An arginine on a helix of the target, flanked by a phenylalanine and a leucine, placed a positive charge amid the nonpolar side chains of this binding site. The target was MADS-box transcription factor 23-like isoform X1, from flowering plants (Mesangiospermae).

Target sequence: MARGKIAIRRIDNPASRQVTFSKRKSGLIKKAKELAILCDAQVGVTIFSSTGRLYEYSSSSMKSIFDRYNEEKEHHQLLTPSSAAKLWRTEAERLRQQMEDLQENYRFTYYFFQEHA

Starting binder: SSLSSKALLILFSDGKLIEVLVERISDDKVKFSLKINGEEKGSKEVEADSDEEDQKEEFAEFLSPYLSPIIIEVLLEAFQLVINQ

Computed backbone of the complex, before any changes:
Amino acid sequence: MARGKIAIRRIDNPASRQVTFSKRKSGLIKKAKELAILCDAQVGVTIFSSTGRLYEYSSSSMKSIFDRYNEEKEHHQLLTPSSAAKLWRTEAERLRQQMEDLQENYRFTYYFFQEHA
Amino acid sequence: SSLSSKALLILFSDGKLIEVLVERISDDKVKFSLKINGEEKGSKEVEADSDEEDQKEEFAEFLSPYLSPIIIEVLLEAFQLVINQ
Repeated sequence: MARGKIAIRRIDNPASRQVTFSKRKSGLIKKAKELAILCDAQVGVTIFSSTGRLYEYSSSSMKSIFDRYNEEKEHHQLLTPSSAAKLWRTEAERLRQQMEDLQENYRFTYYFFQEHA
Repeated sequence: SSLSSKALLILFSDGKLIEVLVERISDDKVKFSLKINGEEKGSKEVEADSDEEDQKEEFAEFLSPYLSPIIIEVLLEAFQLVINQ
């Protein structure tokens, strides 16, 4: 690494990657909270990692973000009918579904252990 | 890496729906694209191992015609999360 120059790239060390991720996620949450207050904004963030894990943040709830997103998308669908718009909507819906599936699996796993412990 | 990392940011601000998709498309490249109210405004590919300040400048320059600096700061944090994954 050259002095005075730092490249942002995938971190090879798993322990360092986890620490850096946690620090950056905390910073993102702080800035998203400030944005929500200062600009009357709702923020939703969904991250799908290279290891297949889903991470999320919302200034409200991810469900309310996606519910509003789907409502707004319906109103704008006819205004910008392009292949890129279709593809991006499909990706957003796929990520949202993955998040819901993961949350349901976590909820079922938690209730299963409570009922059979 | 066996899977492509990506992030989707959805922001409702000033009566606008802002959608940013950030995706690592290879070991070397990250792509981000912007939609406002469902309309694609553009996309850009950035070298994943380029200098952090250069990446910030490219990110900010791409978004500055459309978004306020405060919103860009939030998106920059999300961008850096994807690159570090």

Nothing was measured at the bench; all structures and binding effects were computed. The binder's first strand paired with the target strand spanning Gln42 to Phe48, while its second helix lay along target Phe21, Arg24 (that arginine), Leu28 and Leu35. Each variant made substitutions in the baseline, the best binder so far.

The first variant changed leucine 9, which rested against target Val45, to glutamate. Once this was in the sequence, predicted affinity was far lower. No reliable bound structure emerged, probably because a carboxylate is costly to bury against valine.

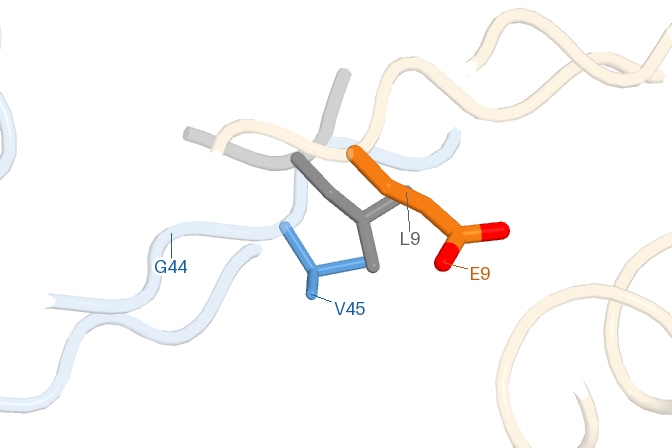
Leucine 9 to glutamate near target Gly44 and Val45, with the old side chain gray, the new one orange and target residues blue. Each close-up shows one of several predicted models, with close polar atoms joined by dashes; only those that persist from model to model count as bonds in the text.

Next came valine 20 to methionine, glutamate 39 to valine, leucine 81 to arginine and isoleucine 83 to valine. The first two had no lasting contacts; Leu81 touched target Phe21, Arg24, Lys25, Leu28 and Ile47, and Ile83 met target Ile8 through Arg10. The computed verdict was much worse binding. The binder could not be placed reliably. Arginine beside target Arg24 and Lys25 was a plausible, though unisolated, cause.

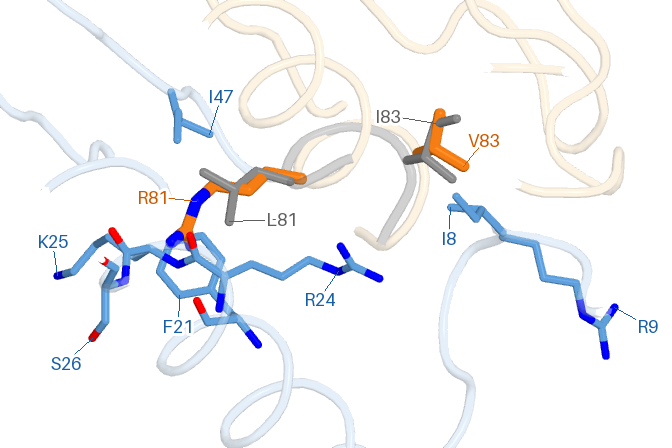
Leucine 81 to arginine and isoleucine 83 to valine, overlaid on the earlier pose near target Ile8, Phe21 and Arg24.

Aspartate 14 to alanine altered a loop residue with no stable target partner. The binder ended up binding about as well in the model, and the baseline stayed. Alanine found no partner either, although contacts shifted elsewhere.

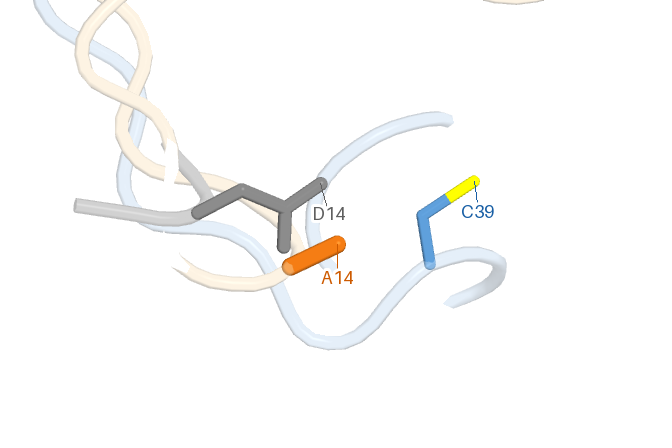
Aspartate 14 to alanine, with target Cys39.

Alanine 7 to isoleucine enlarged a strand residue that only grazed target Thr46 and Ile47. With it, the binder was predicted to grip better and became the baseline. Ile7 reached target Leu28 and Ile47, apparently filling a nonpolar gap between helix and strand.

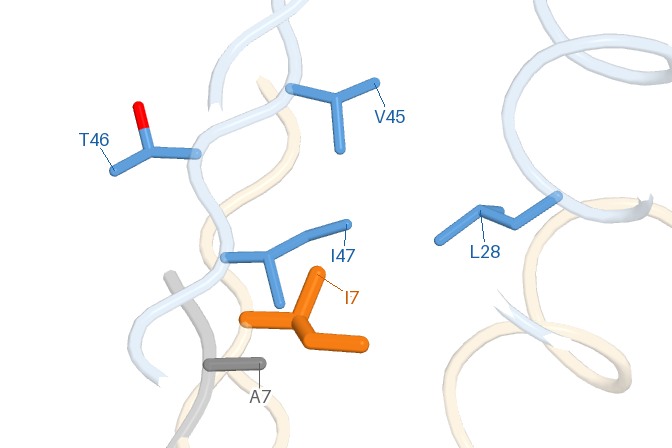
Alanine 7 to isoleucine, with target Leu28 and Ile47.

Lysine 6 to serine, glutamate 52 to alanine, isoleucine 70 to glutamate and leucine 81 to glutamate came together. The originals touched, respectively, target Phe48 and Trp88; Ile6 and Ile8; Leu35 and Leu38; and Phe21, Arg24 and Lys25. Here, modelled binding was far worse. The binder shifted, Glu70 lost the target leucines, and Glu81 kept only target Arg24. Lost nonpolar packing probably contributed.

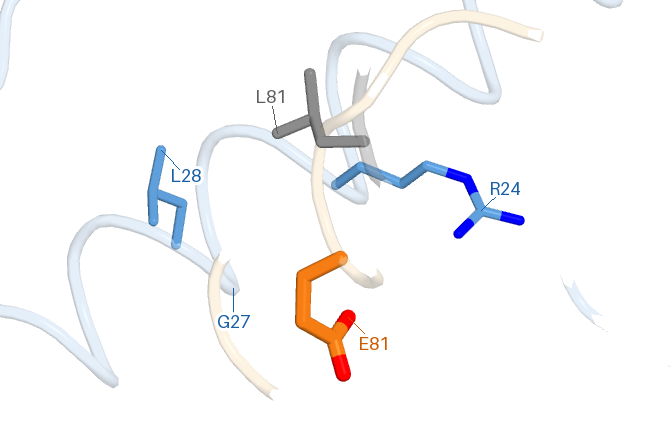
Leucine 81 to glutamate near target Arg24 and Leu28, with the old binder overlaid on the new pose.

Another variant combined leucine 3 to lysine, isoleucine 7 to glutamate, leucine 9 to phenylalanine and glutamine 55 to leucine. Leu3 had met target Phe48, Ser50 and Ala92; Ile7 and Leu9 covered target Leu28, Ile47 and Val45; Gln55 brushed target Ile8. The variant showed much poorer predicted binding. No dependable complex formed, perhaps because Glu7 brought charge into the nonpolar gap.

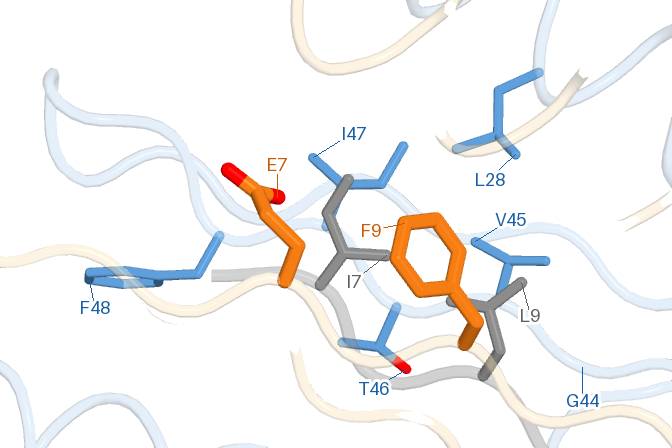
Isoleucine 7 to glutamate and leucine 9 to phenylalanine, overlaid on the earlier pose near target Leu28, Val45 and Ile47.

Isoleucine 7 to asparagine and leucine 81 to arginine replaced the side chains lying on target Leu28 and Ile47 and on target Phe21, Arg24 and Lys25. With both in place, expected affinity fell sharply. The binder's placement became uncertain; either polar replacement could have spoiled the packing.

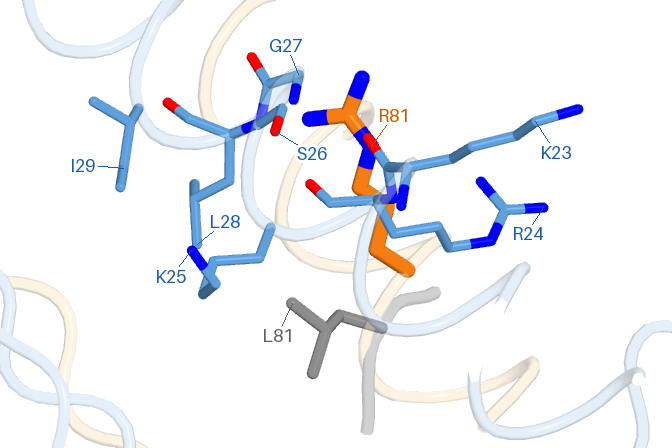
Leucine 81 to arginine, overlaid on the earlier pose near target Arg24, Lys25 and Leu28.

Lysine 6, which touched target Trp88 and hydrogen-bonded to the backbone of target Phe48, was changed to arginine. The computed verdict was steady binding, so lysine stayed. Arg6 leaned on target Phe48 and kept the backbone bond, as befitted a conservative substitution.

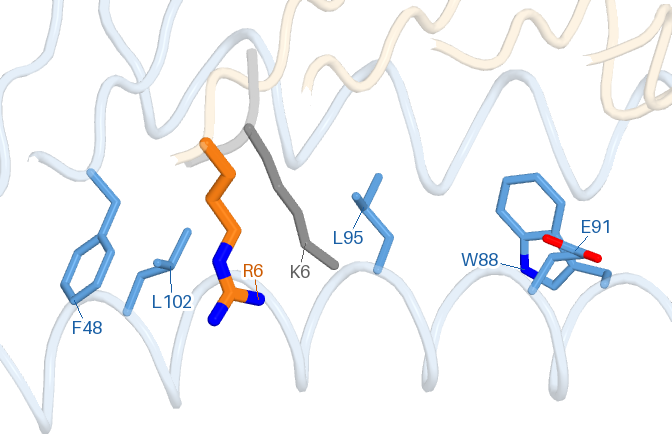
Lysine 6 to arginine, with target Phe48, Trp88 and Glu91.

Serine 5 to methionine accompanied leucine 11 to isoleucine. Ser5 had touched target Ser49, and Leu11 target Leu35 and Val43. The binder ended up with better predicted binding, and both substitutions were kept. Ile11 retained the same partners while Met5 added target Phe21, a possible source of the gain, though neither was tested alone.

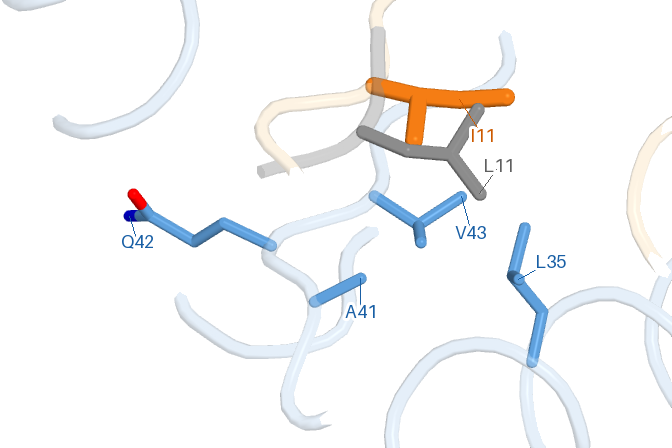
Leucine 11 to isoleucine, with target Leu35 and Val43.

Leucine 8 to lysine was paired with leucine 81 to glutamate. Leu8 had bonded to the backbone of target Thr46, and Leu81 lay against target Phe21, Arg24 and Lys25. This binder gripped worse in the model. The backbone bond survived, but Glu81 lost target Lys25, and binder Leu21 lost target Trp88. Despite its basic neighbours, position 81 seemed to favor hydrocarbon over negative charge.

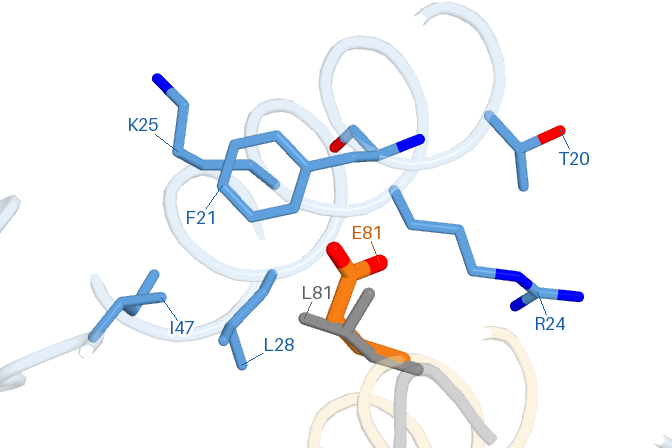
Leucine 81 to glutamate, with target Phe21, Arg24 and Lys25.

Isoleucine 7 to methionine, aspartate 49 to leucine, glutamate 73 to leucine and valine 74 to glutamate followed. Ile7 had contacted target Leu28 and Ile47, Asp49 skimmed target Ala7 through Arg9, Glu73 formed a salt bridge with target Lys31, and Val74 met target Lys31 and Leu35. Here the prediction was far weaker binding. No trustworthy arrangement was found, possibly reflecting the missing salt bridge and a charge against target Leu35.

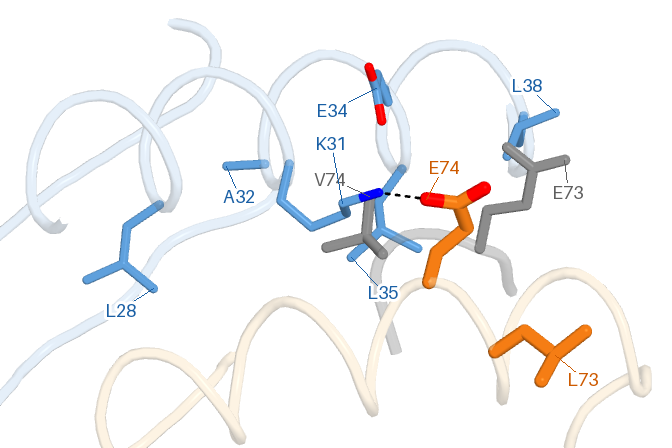
Valine 74 to glutamate and glutamate 73 to leucine, with target Lys31 and Leu35.

Leucine 8 to proline and alanine 48 to tryptophan changed the backbone partner of target Thr46 and a loop residue grazing target Ile8 and Arg9. The variant showed essentially unchanged predicted binding and was not kept. Pro8 retained the bond, presumably through its carbonyl, and nestled against target Thr46, Phe48, Ala84, Leu87 and Trp88. Binder Trp48 hardly engaged, and losses elsewhere may have offset the added packing.

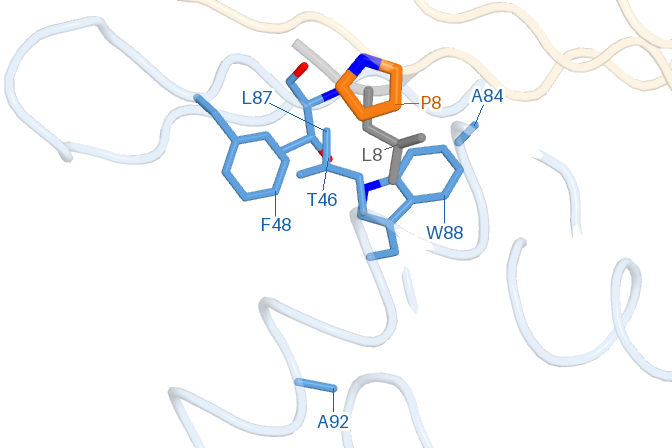
Leucine 8 to proline, with target Thr46, Phe48 and Trp88.

Leucine 3 to tryptophan, leucine 17 to methionine, glutamine 55 to leucine and glutamine 80 to lysine were combined. Leu3 had touched target Ser50, Leu17 target Tyr69, and Gln80 target Arg24; Gln55 lacked a steady partner. Once these were in the sequence, predicted affinity was higher, and all entered the baseline. Trp3 spread over target Phe48 and Ser50 through Gly52, Met17 added target Glu72, and Leu55 stayed unengaged. Lys80 reached target Ile8 but traded a hydrogen bond to target Arg24 for a close like charge. The broad indole may have helped, but its share was not isolated.

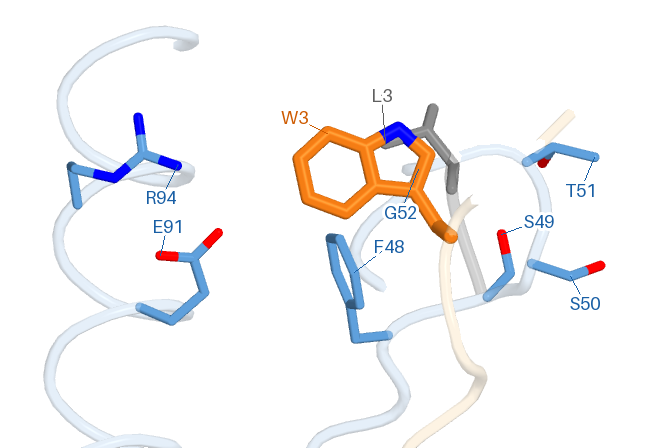
Leucine 3 to tryptophan, with target Phe48, Ser50, Thr51 and Gly52.

Then came leucine 9 to methionine, phenylalanine 12 to proline, glutamate 19 to alanine and glutamate 77 to tyrosine. Phe12 had bonded to the backbone of target Gln42 and contacted target Ile65, Arg68 and Tyr69. Glu19 bonded to that tyrosine, Leu9 brushed target Val45, and Glu77 touched target Leu28. The computed verdict was greatly worsened binding. Met9 and Tyr77 gained packing, but Ala19 lost its partner and Pro12 merely touched target Gln42. Lacking an amide hydrogen, proline probably broke the strand pairing here.

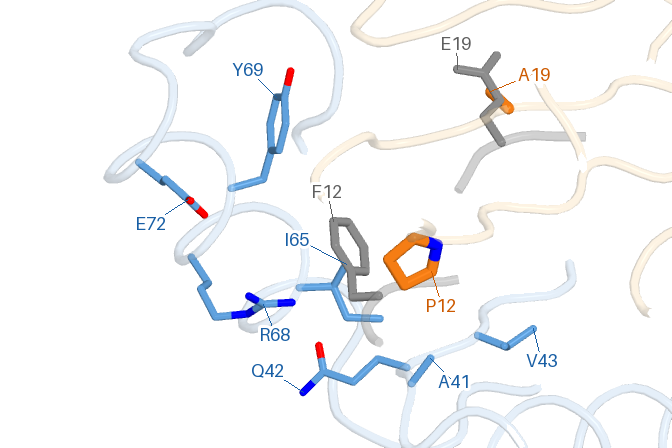
Phenylalanine 12 to proline and glutamate 19 to alanine, with target Gln42, Ile65 and Tyr69.

Lysine 6 to leucine joined phenylalanine 12 to tyrosine, alanine 48 to aspartate and asparagine 84 to glutamate. Lys6 and Phe12 had the partners already described, Ala48 grazed target Ile8 through Arg10, and Asn84 hydrogen-bonded to target Arg9, Ile11 and Arg24. The binder ended up binding worse in the model. Glu84 gained a salt bridge with target Arg24 but lost the bond to target Arg9, and Leu6 left target Trp88. Tyr12 kept the strand pairing. These mixed changes identified no single cause.

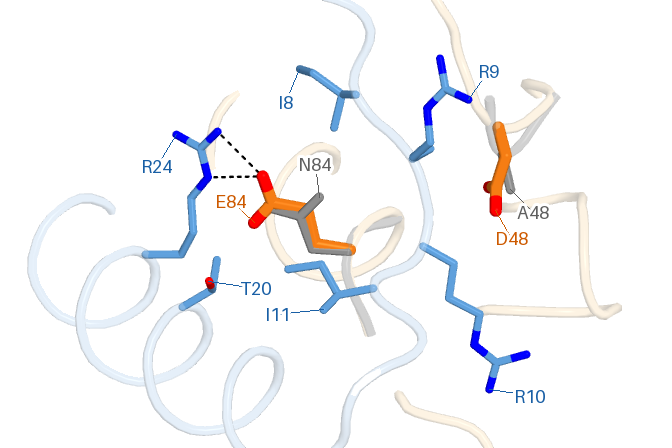
Asparagine 84 to glutamate and alanine 48 to aspartate, with target Arg9, Ile11 and Arg24.

Serine 50, paired through its backbone with target Ile8, was changed to valine. This binder was predicted to grip about the same, and serine stayed. The pairing persisted, presumably because it needed no hydroxyl.

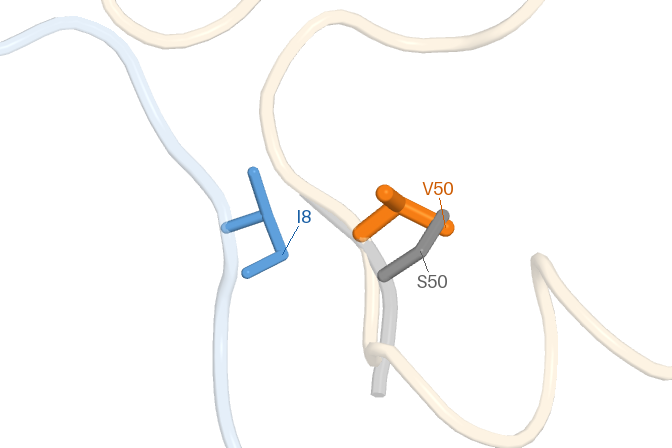
Serine 50 to valine, with target Ile8.

Tryptophan 3 to lysine, leucine 8 to proline, valine 74 to isoleucine and lysine 80 to aspartate came together. The originals met, respectively, target Phe48 and Ser50 through Gly52; Thr46 and Trp88; Lys31 and Leu35; and Ile8 and Arg24. Here, expected binding was far worse. Lys3 scarcely reached the target, whereas Ile74 kept its partners and Asp80 formed a salt bridge with target Arg24. Since Pro8 had been tolerated earlier, losing tryptophan was the likeliest explanation.

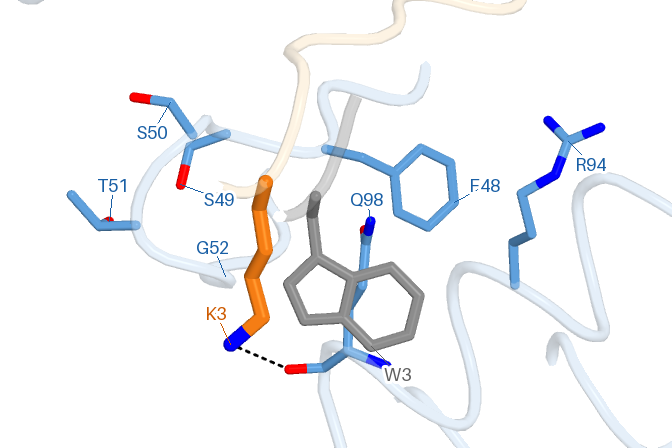
Tryptophan 3 to lysine, with target Phe48 through Gly52.

The best design therefore carried Trp3, Met5, Ile7, Ile11, Met17, Leu55 and Lys80. It was predicted to bind far better than the starting binder, through a confidently modelled interface.

Final binder: SSWSMKILLIIFSDGKMIEVLVERISDDKVKFSLKINGEEKGSKEVEADSDEEDLKEEFAEFLSPYLSPIIIEVLLEAFKLVINQ

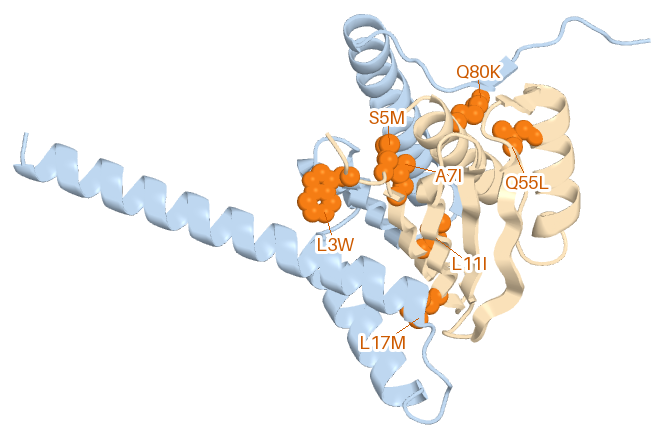
The final complex, with the target pale blue, the binder pale orange and side chains differing from the start as orange spheres.

The predictions favored a binder strand paired with the target through positions 6, 8, 10 and 12, with nonpolar residues at 7, 9 and 11 and an aromatic ring at 12. Isoleucine at 7 was the only gain shown in isolation. Trp3 over target Phe48 and Met5 against target Phe21 belonged to favorable combinations. Along the binder's second helix, the preferred designs kept hydrophobic residues at 70, 74 and 81, glutamate at 73 and a hydrogen-bonding asparagine at 84.

The predictions disfavored glutamate at 9 and, in combinations, proline at 12 or charge at 3, 7, 70, 74 and 81. New salt bridges to target Arg24 did not rescue the variants that formed them: this site appeared to reward backbone pairing and nonpolar fit more than charge matching.